# An antibody Fv against a bacterial tetratricopeptide repeat protein

The site on this bacterial tetratricopeptide repeat protein poses a problem of mixed charge. Its helices display carboxylates close to lysine and arginine side chains, with small nonpolar patches between them. A binder must displace water from charged groups of both signs and offer suitable partners in return.

Target: MIKTDPENALFHYMLGLEYLKAEHSGKAVEPLRESIRIKPDYSAAYRELGKALEKEEQTSEAIEIYEKGIDVAEEQGDLQTAKEMRVFVKRLHKK

Starting Fv: VH: EVQLVQSGPELKKPGASVKVSCKASGYRKIFHRVNWVRQAPGQGLEWMGWIRTYSLKPTYADDFKGRFVFSLDTSVSTAYLQISSLKAEDTAVYYCERTIVFSNWGQGTLVTVSS VL: DIQVTQSPSSLSASVGDRVTITCITSTDDEDEINWYQQKPGKVPKLLISGGDDLQPGVPSRFSGSGSGTDFTLTISSLQPEDVATYYCLQRGVFTLTFGQGTKVEIK

Computed backbone of the complex, before any changes:
């Protein structure tokens, strides 16, 4: 049973990661969105949601989520996660 | 793909106010972060600060704390720069710019302050 | 208070010359330098991000290098269409700071 507290954001995040690990990227999307809804400053959740959307070939949406995630991560001082997502966006834009 | 379209040129007297708009359009018209950049005639580029969609919290460069106000209306994808108590030294082109990874610039808005 | 100093402030070179513009920052904690080109009457255009990452559509004669406080924009073979003012931008976490610009002309 999933609840709406800070640990619920982590629980939804971990559920999303388990779906990604099992190569069920489509099923990872909603848990990762829910993690962000509960904790909008959860930088890692944006990164993993972007990965799930990428694997679902929803490239435009992945870029949008990564760009939002970069801005959030920088505001939170999570520069490592911001740098990772910058790399992912650049990769998705290359010709 | 993203276009930033700014309001037209302004001619103002000292002491007046001006509000420059910057509207995002195109495929991904959600901002995330908008920078404001000033370029006085014959001078270089000067970063004024930014405003973020995430927090709606403006950050101003030291020289722009006071008479300069950034705001953002996400319902119409438009950022605003308001300058109060205009001085002759505020004469410049004002650019809005969106860069998270890639750069998009508005066309610039010339504000002329003259008695 | 971050200071960014470009040199030279202007230069004049012949078509085909190698041109080097230097950007020196007051701190070495900042990770990224962007380089912009601005032609007369035009908006600035991003050429290089992150010190050395060439933007799509930018000719390969443009390159960026450097680290710490010393960064360089190089045009390996100057062309007539490269006449412009070039700016470096130090991207910090909480602030951005432009260099004063370098005006490049053809002899």
């Amino acid at each position: 049973m999933i609840k709406t507290d800070p640990e619920n954001a982590l629980f939804h995040y971990m559920l999303g990661l388990e779906y990604l690990k099992a190569e069920h990227s489509g099923k990872a999307v909603e848990p990762l969105r829910e993690s962000i809804r509960i904790k909008p400053d959860y930088s890692a959740a944006y990164r993993e949601l972007g990965k799930a959307l990428e694997k679902e070939e929803q490239t435009s949406e992945a870029i949008e989520i990564y760009e939002k995630g970069i801005d959030v991560a920088e505001e939170q001082g999570d520069l490592q996660t911001a740098k990772e997502m910058r790399v992912f966006v650049k990769r998705l834009h290359k010709k | 793909e993203v276009q930033l379209v700014q309001s037209g040129p302004e001619l103002k007297k000292p002491g007046a106010s001006v509000k420059v708009s910057c509207k995002a359009s195109g495929y991904r018209k959600i901002f995330h972060r908008v920078n404001w950049v000033r370029q006085a005639p014959g001078q270089g580029l000067e970063w004024m600060g930014w405003i973020r969609t995430y927090s709606l919290k403006p950050t101003y460069a030291d020289d722009f704390k006071g008479r300069f106000v950034f705001s953002l209306d996400t319902s119409v994808s438009t950022a605003y720069l308001q300058i109060s108590s205009l001085k002759a030294e505020d004469t410049a082109v004002y650019y809005c710019e969106r860069t998270i990874v890639f750069s998009n610039w508005g066309q610039g808005t010339l504000v002329t302050v003259s008695s | 208070d971050i200071q960014v100093t470009q040199s030279p402030s202007s230069l004049s070179a012949s078509v085909g010359d190698r041109v080097t513009i230097t950007c020196i920052t007051s701190t070495d904690d900042e990770d990224e330098i962007n380089w912009y080109q601005q032609k007369p009457g035009k908006v600035p255009k991003l050429l290089i991000s992150g010190g050395d990452d060439l933007q799509p559509g930018v000719p390969s004669r443009f390159s960026g290098s450097g680290s710490g406080t010393d960064f360089t924009l190089t045009i390996s073979s100057l062309q007539p269409e490269d006449v412009a003012t070039y700016y470096c931008l130090q991207r910090g976490v909480f602030t951005l700071t432009f260099g004063q610009g370098t005006k490049v002309e053809i002899k």

All structures and binding effects here come from computation, not measurement. Numbering is sequential along each chain; binder residues carry VH or VL, and unprefixed residues belong to the target. Each variant is made from, and compared with, the best design so far, called the template.

1. The VH F102→L / VL D53→R variant, modelled with the target, is seemingly a much weaker binder. In the template, VH F102 lies against K90 and H93, and VL D53 forms a salt bridge with K90. The variant cannot be placed reliably, so its contacts are unknown. Charge reversal beside the lysine and loss of the aromatic ring are both plausible causes. The starting design remains the template.

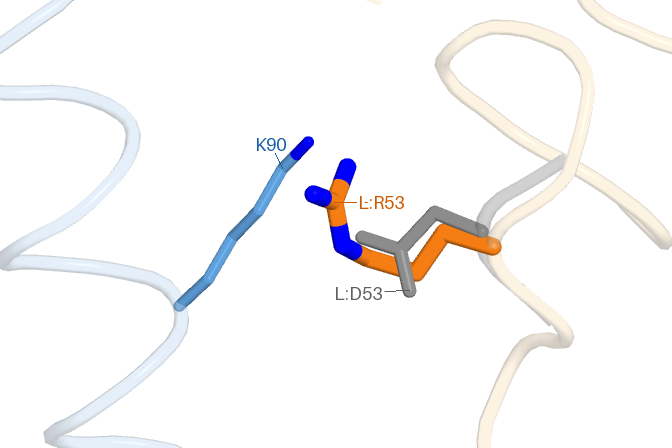
VL D53→R near K90, with the variant overlaid on the template's pose; close-ups show old side chains in gray, new ones in orange and target residues in blue. The close-ups each come from a single predicted structure, whose polar contacts are dashed; the discussion ignores those that don't recur across predictions.

2. For VH H32→I / VL R91→L, the predicted outcome is little change in affinity. Isoleucine rests on E67 and K68 as histidine does. Leucine gives up the arginine's salt bridge to E74, but also removes a positive charge near R86, and these effects may offset each other. Elsewhere, VL E30 gains a salt bridge to K83 while VH R98 loses its own to E67. The template is unchanged.

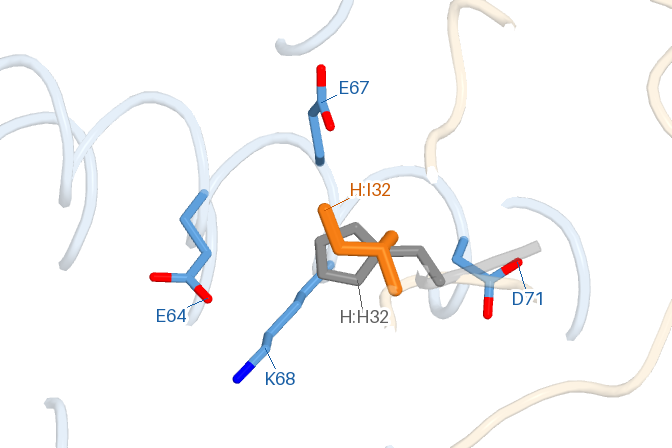
VH H32→I beside E64, E67, K68 and D71.

3. With VH Y54→R / VL T95→G in place, the target is predicted to be engaged better than by the template. The tyrosine touches V72 and E75 and hydrogen-bonds to Q76. Arginine keeps the V72 contact and pairs with D71 and E75, suiting this acidic patch. VL position 95 has no steady contact in either form, so the arginine is the likelier contributor, although it is not tested alone. Both edits enter the template.

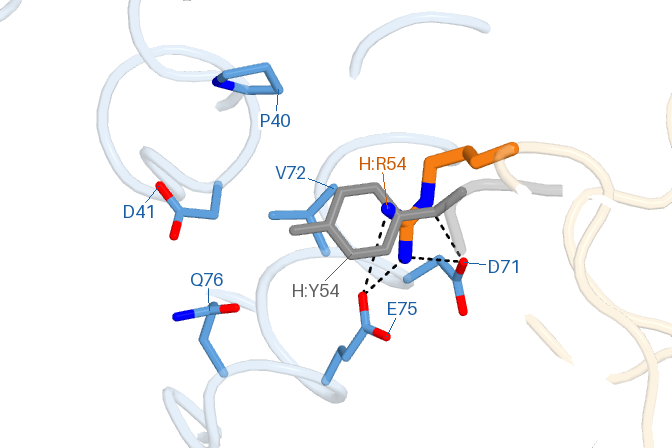
VH Y54→R with P40, D41, D71, V72, E75 and Q76.

4. Judged against the template, VH F31→Y / VH F102→Y confers diminished predicted binding. Each edit adds a hydroxyl. VH position 31 still lacks a steady contact, and VH Y102 meets K90 and H93 as before. Salt bridges from VH R33 to D71 and VH R98 to E67 disappear, but the edited residues' contacts do not explain why. Neither edit is kept.

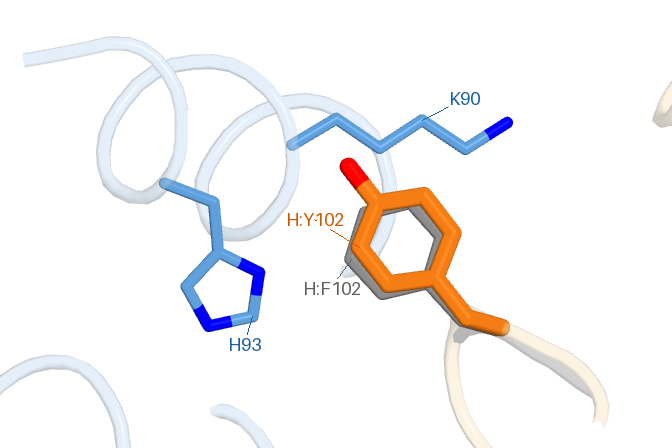
VH F102→Y against K90 and H93.

5. Modelled in complex, the VH R28→L / VH R52→N variant appears to bind far more weakly. In the template, VH R28 lies along I63 and E64, while VH R52 forms salt bridges with D71 and E75. No dependable pose emerges for the variant. Short, neutral asparagine cannot reproduce those ion pairs, a possible cause, though the leucine may also contribute. The template stands.

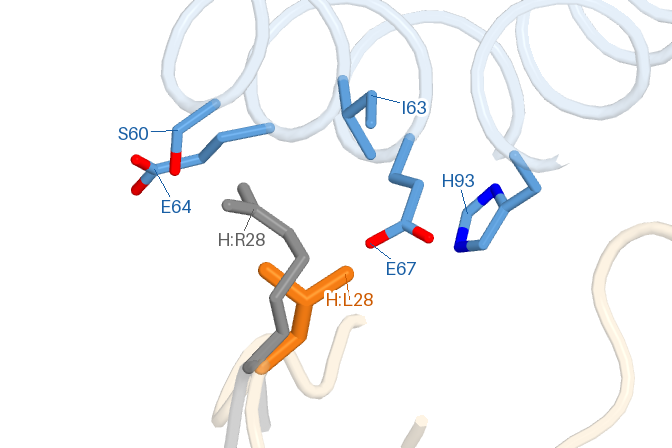
VH R28→L near S60, I63, E64, E67 and H93, with the variant overlaid on the template's pose.

6. The predicted result of VH R28→Y / VH R33→N is a large loss of affinity. VH Y28 retains contact with I63 and exchanges E64 for E67. VH N33 only grazes D71, where arginine bridges both D71 and E74, and VH R54 also loses its pairing with D71. Poorer compensation of the acidic patch is the likely explanation. The edits are dropped.

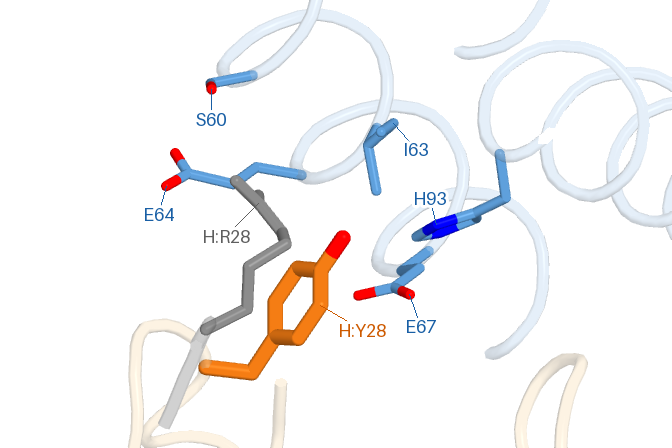
VH R28→Y among S60, I63, E64, E67 and H93.

7. With VH R54→L / VH R98→Y, modelled engagement of the target is much worse than the template's. Leucine touches K68 instead of pairing with D71 and E75. Tyrosine makes no lasting contact, forfeiting the salt bridge to E67. Removing these positive charges together probably leaves the carboxylates poorly partnered, though their shares cannot be separated. The template keeps both arginines.

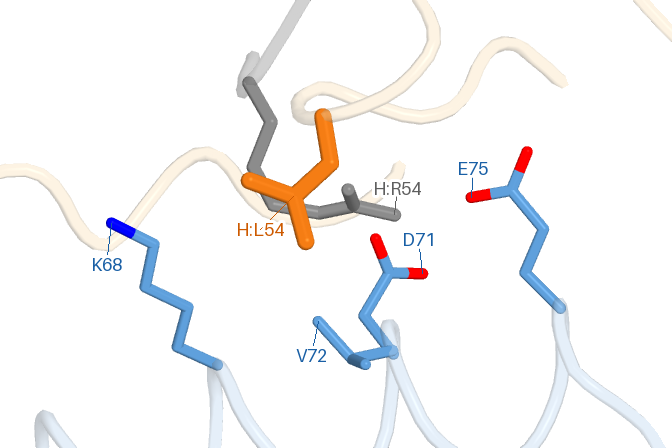
VH R54→L with K68, D71, V72 and E75.

8. Relative to the template, VH R28→T / VL V93→S is predicted to improve binding. Threonine leaves I63 and E64 and only brushes E67. Neighboring VH Y27 gives up its hydrogen bond to S60, settles against I63 and E67, and hydrogen-bonds to E67. The shorter side chain may make room for this rearrangement. Serine, like valine, merely skims E74 and G77, but its contribution cannot be excluded. This variant becomes the template.

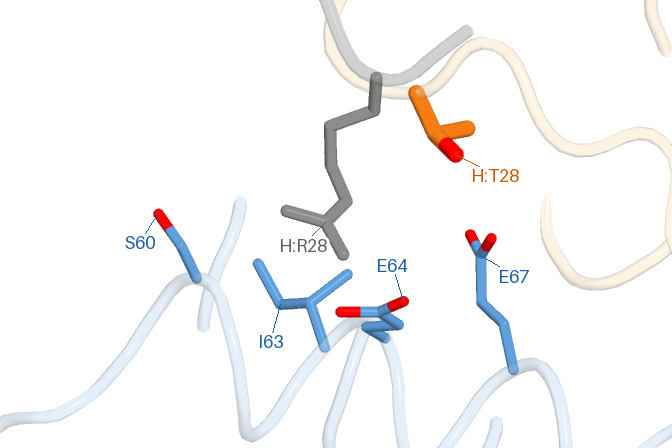
VH R28→T near S60, I63, E64 and E67.

9. The VH R52→Y / VL R91→N variant is seemingly a weaker binder in the modelled complex. Tyrosine still rests on D71 and E75 but cannot form salt bridges, and asparagine loses hold of E74. The pose shifts, bringing VH F31 onto E64, E67 and K68 and taking VH Y27 off I63 and E67. The new packing apparently fails to repay these losses, and the template is retained.

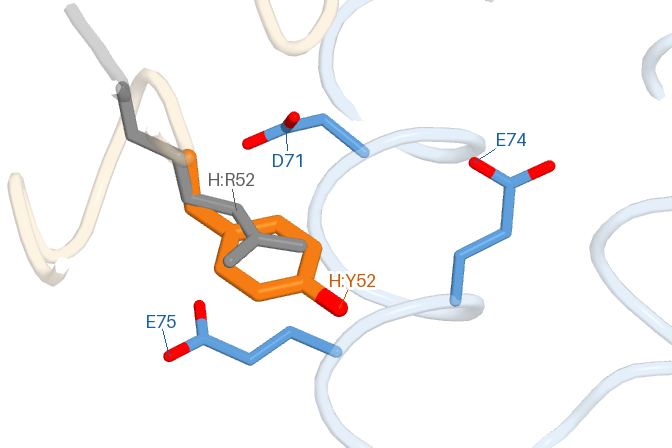
VH R52→Y facing D71, E74 and E75.

10. For VH H32→Y / VL Q55→E, the prediction is a loss of affinity. The larger ring adds D71 to its contacts with E67 and K68, and glutamate turns a marginal contact with K90 into a salt bridge. However, VH R33 loses its pairing with D71, and VH Y27 leaves E67. The tyrosine may crowd its neighbors. Neither edit is carried forward.

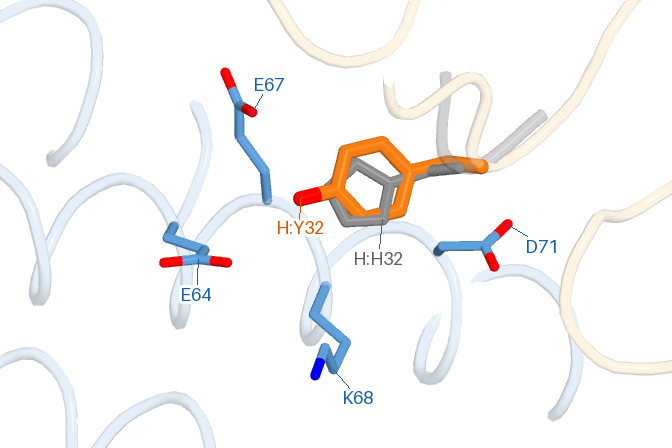
VH H32→Y beside E64, E67, K68 and D71.

11. With VH K29→S / VH F31→Y in place, the target is expected to be bound far less well. Neither original residue has a steady target contact. Serine gains none and tyrosine reaches K68, while VH Y27 loses E67 and H93. An altered conformation of this first VH loop could be responsible, as could the reduced positive charge. The template stays.

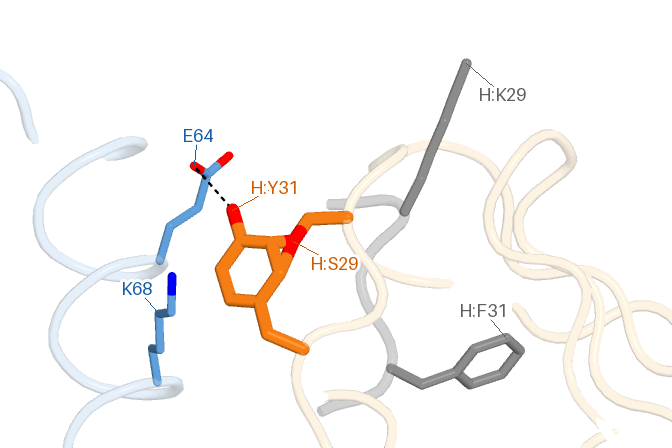
VH F31→Y and VH K29→S with E64 and K68, with the template overlaid on the variant's pose.

12. Judged against the template, VH F31→Y / VL R91→F greatly diminishes predicted binding. Phenylalanine cannot replace the salt bridge to E74, but the pose is too uncertain to reveal any new contacts. Since leucine at VL 91 is tolerated in variant 2, lost charge alone seems an insufficient explanation; ring bulk or VH Y31 may matter. Both edits are set aside.

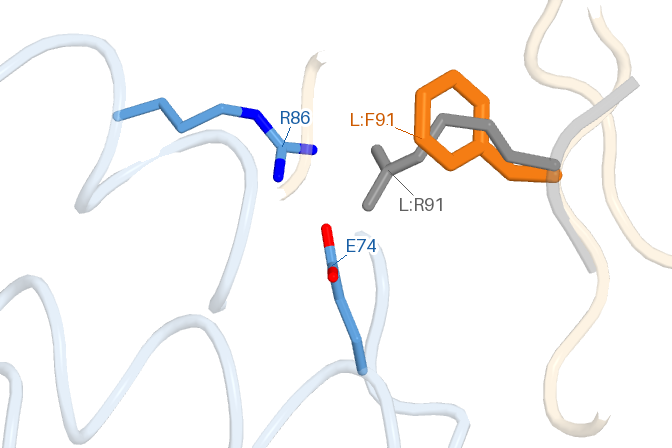
VL R91→F near E74 and R86, with the variant overlaid on the template's pose.

13. The VH H32→Y / VL E30→N variant, as modelled, appears to be a weaker binder. Tyrosine again extends to D71, and this time VH R54 loses its salt bridge there. Asparagine retains little of the glutamate's contact with L79. The parallel with variant 10 suggests that the ring obstructs arginine access to D71, though neither variant isolates it. The template is unchanged.

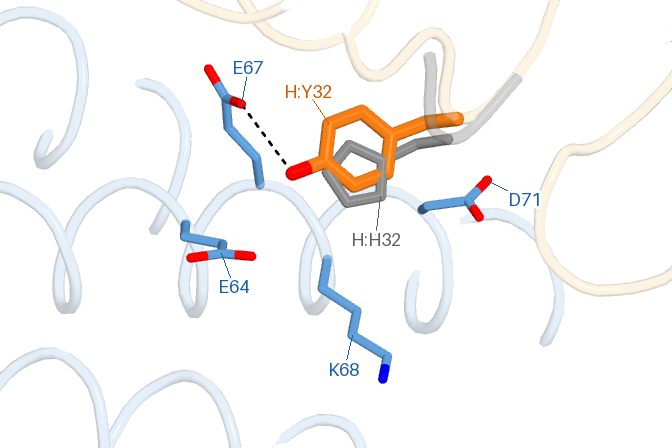
VH H32→Y with E64, E67, K68 and D71.

14. For VH I100→V / VL E32→S, a large drop in affinity is predicted. In the template, isoleucine fits against E67 and I70, and glutamate pairs with R86. No trustworthy pose is found for the variant. Shortening the nonpolar side chain, removing the counter-charge to R86, or both could account for this. The edits are not adopted.

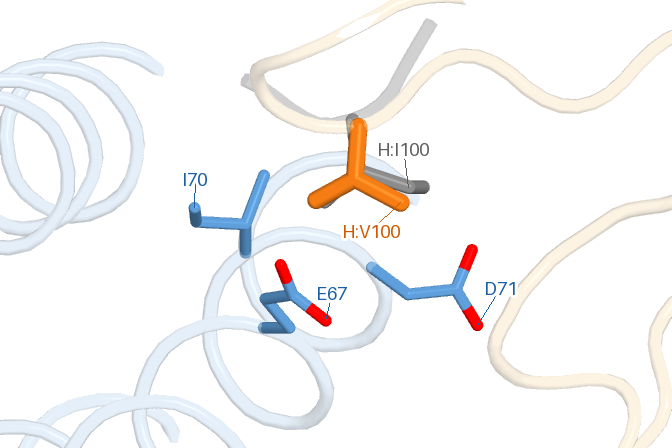
VH I100→V near E67, I70 and D71.

15. With VH T28→V / VL R91→Y, the target is predicted to be engaged much worse than by the template. Valine lacks threonine's hydroxyl and loses its light contact with E67. Tyrosine lies against R86 instead of pairing with E74. The pose shifts and VH Y27 leaves I63 and E67, a loss that probably outweighs any relief of repulsion near R86. The template is kept.

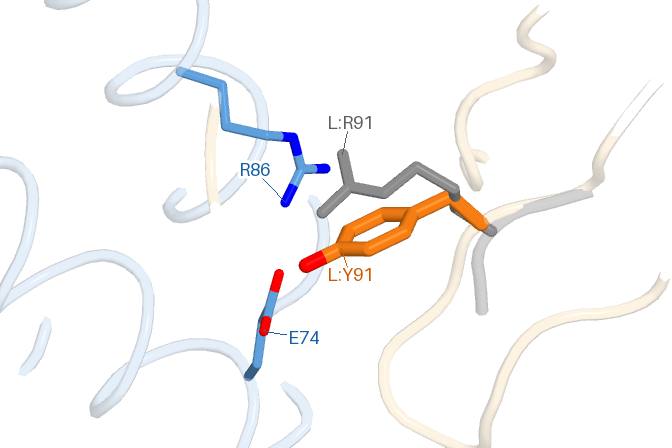
VL R91→Y near E74 and R86, with the template overlaid on the variant's pose.

The best design is variant 8, carrying VH R28→T / VH Y54→R / VL V93→S / VL T95→G. It is predicted to bind far better than the starting Fv, with moderate confidence in the modelled interface.

Final Fv: VH: EVQLVQSGPELKKPGASVKVSCKASGYTKIFHRVNWVRQAPGQGLEWMGWIRTRSLKPTYADDFKGRFVFSLDTSVSTAYLQISSLKAEDTAVYYCERTIVFSNWGQGTLVTVSS VL: DIQVTQSPSSLSASVGDRVTITCITSTDDEDEINWYQQKPGKVPKLLISGGDDLQPGVPSRFSGSGSGTDFTLTISSLQPEDVATYYCLQRGSFGLTFGQGTKVEIK

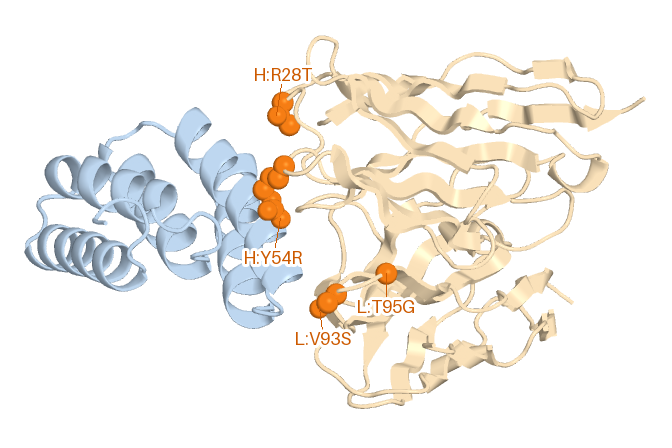
The final complex, with the target in pale blue, the binder in pale orange and side chains that differ from the start as orange spheres.

The predictions favor charge matched patch by patch. Arginines at VH 33, 52 and 54 serve the cluster of D71, E74 and E75, and VH R98 serves E67. VL R91 also pairs with E74, though it appears more replaceable. The basic side calls for carboxylates: VL E32 for R86 and VL D53 for K90. Nonpolar VH I100, V101 and F102 cover I70, V89, K90 and H93, while VH Y27 lies on I63 and E67 beside a small, polar residue at VH 28.

Because edits come in pairs, individual preferences remain inferences. The models argue against stripping arginines from the acidic patch, placing positive charge beside K90, and introducing tyrosine at VH 31 or 32 or an aromatic ring at VL 91. They give little reward to new contacts that come at the expense of established salt bridges.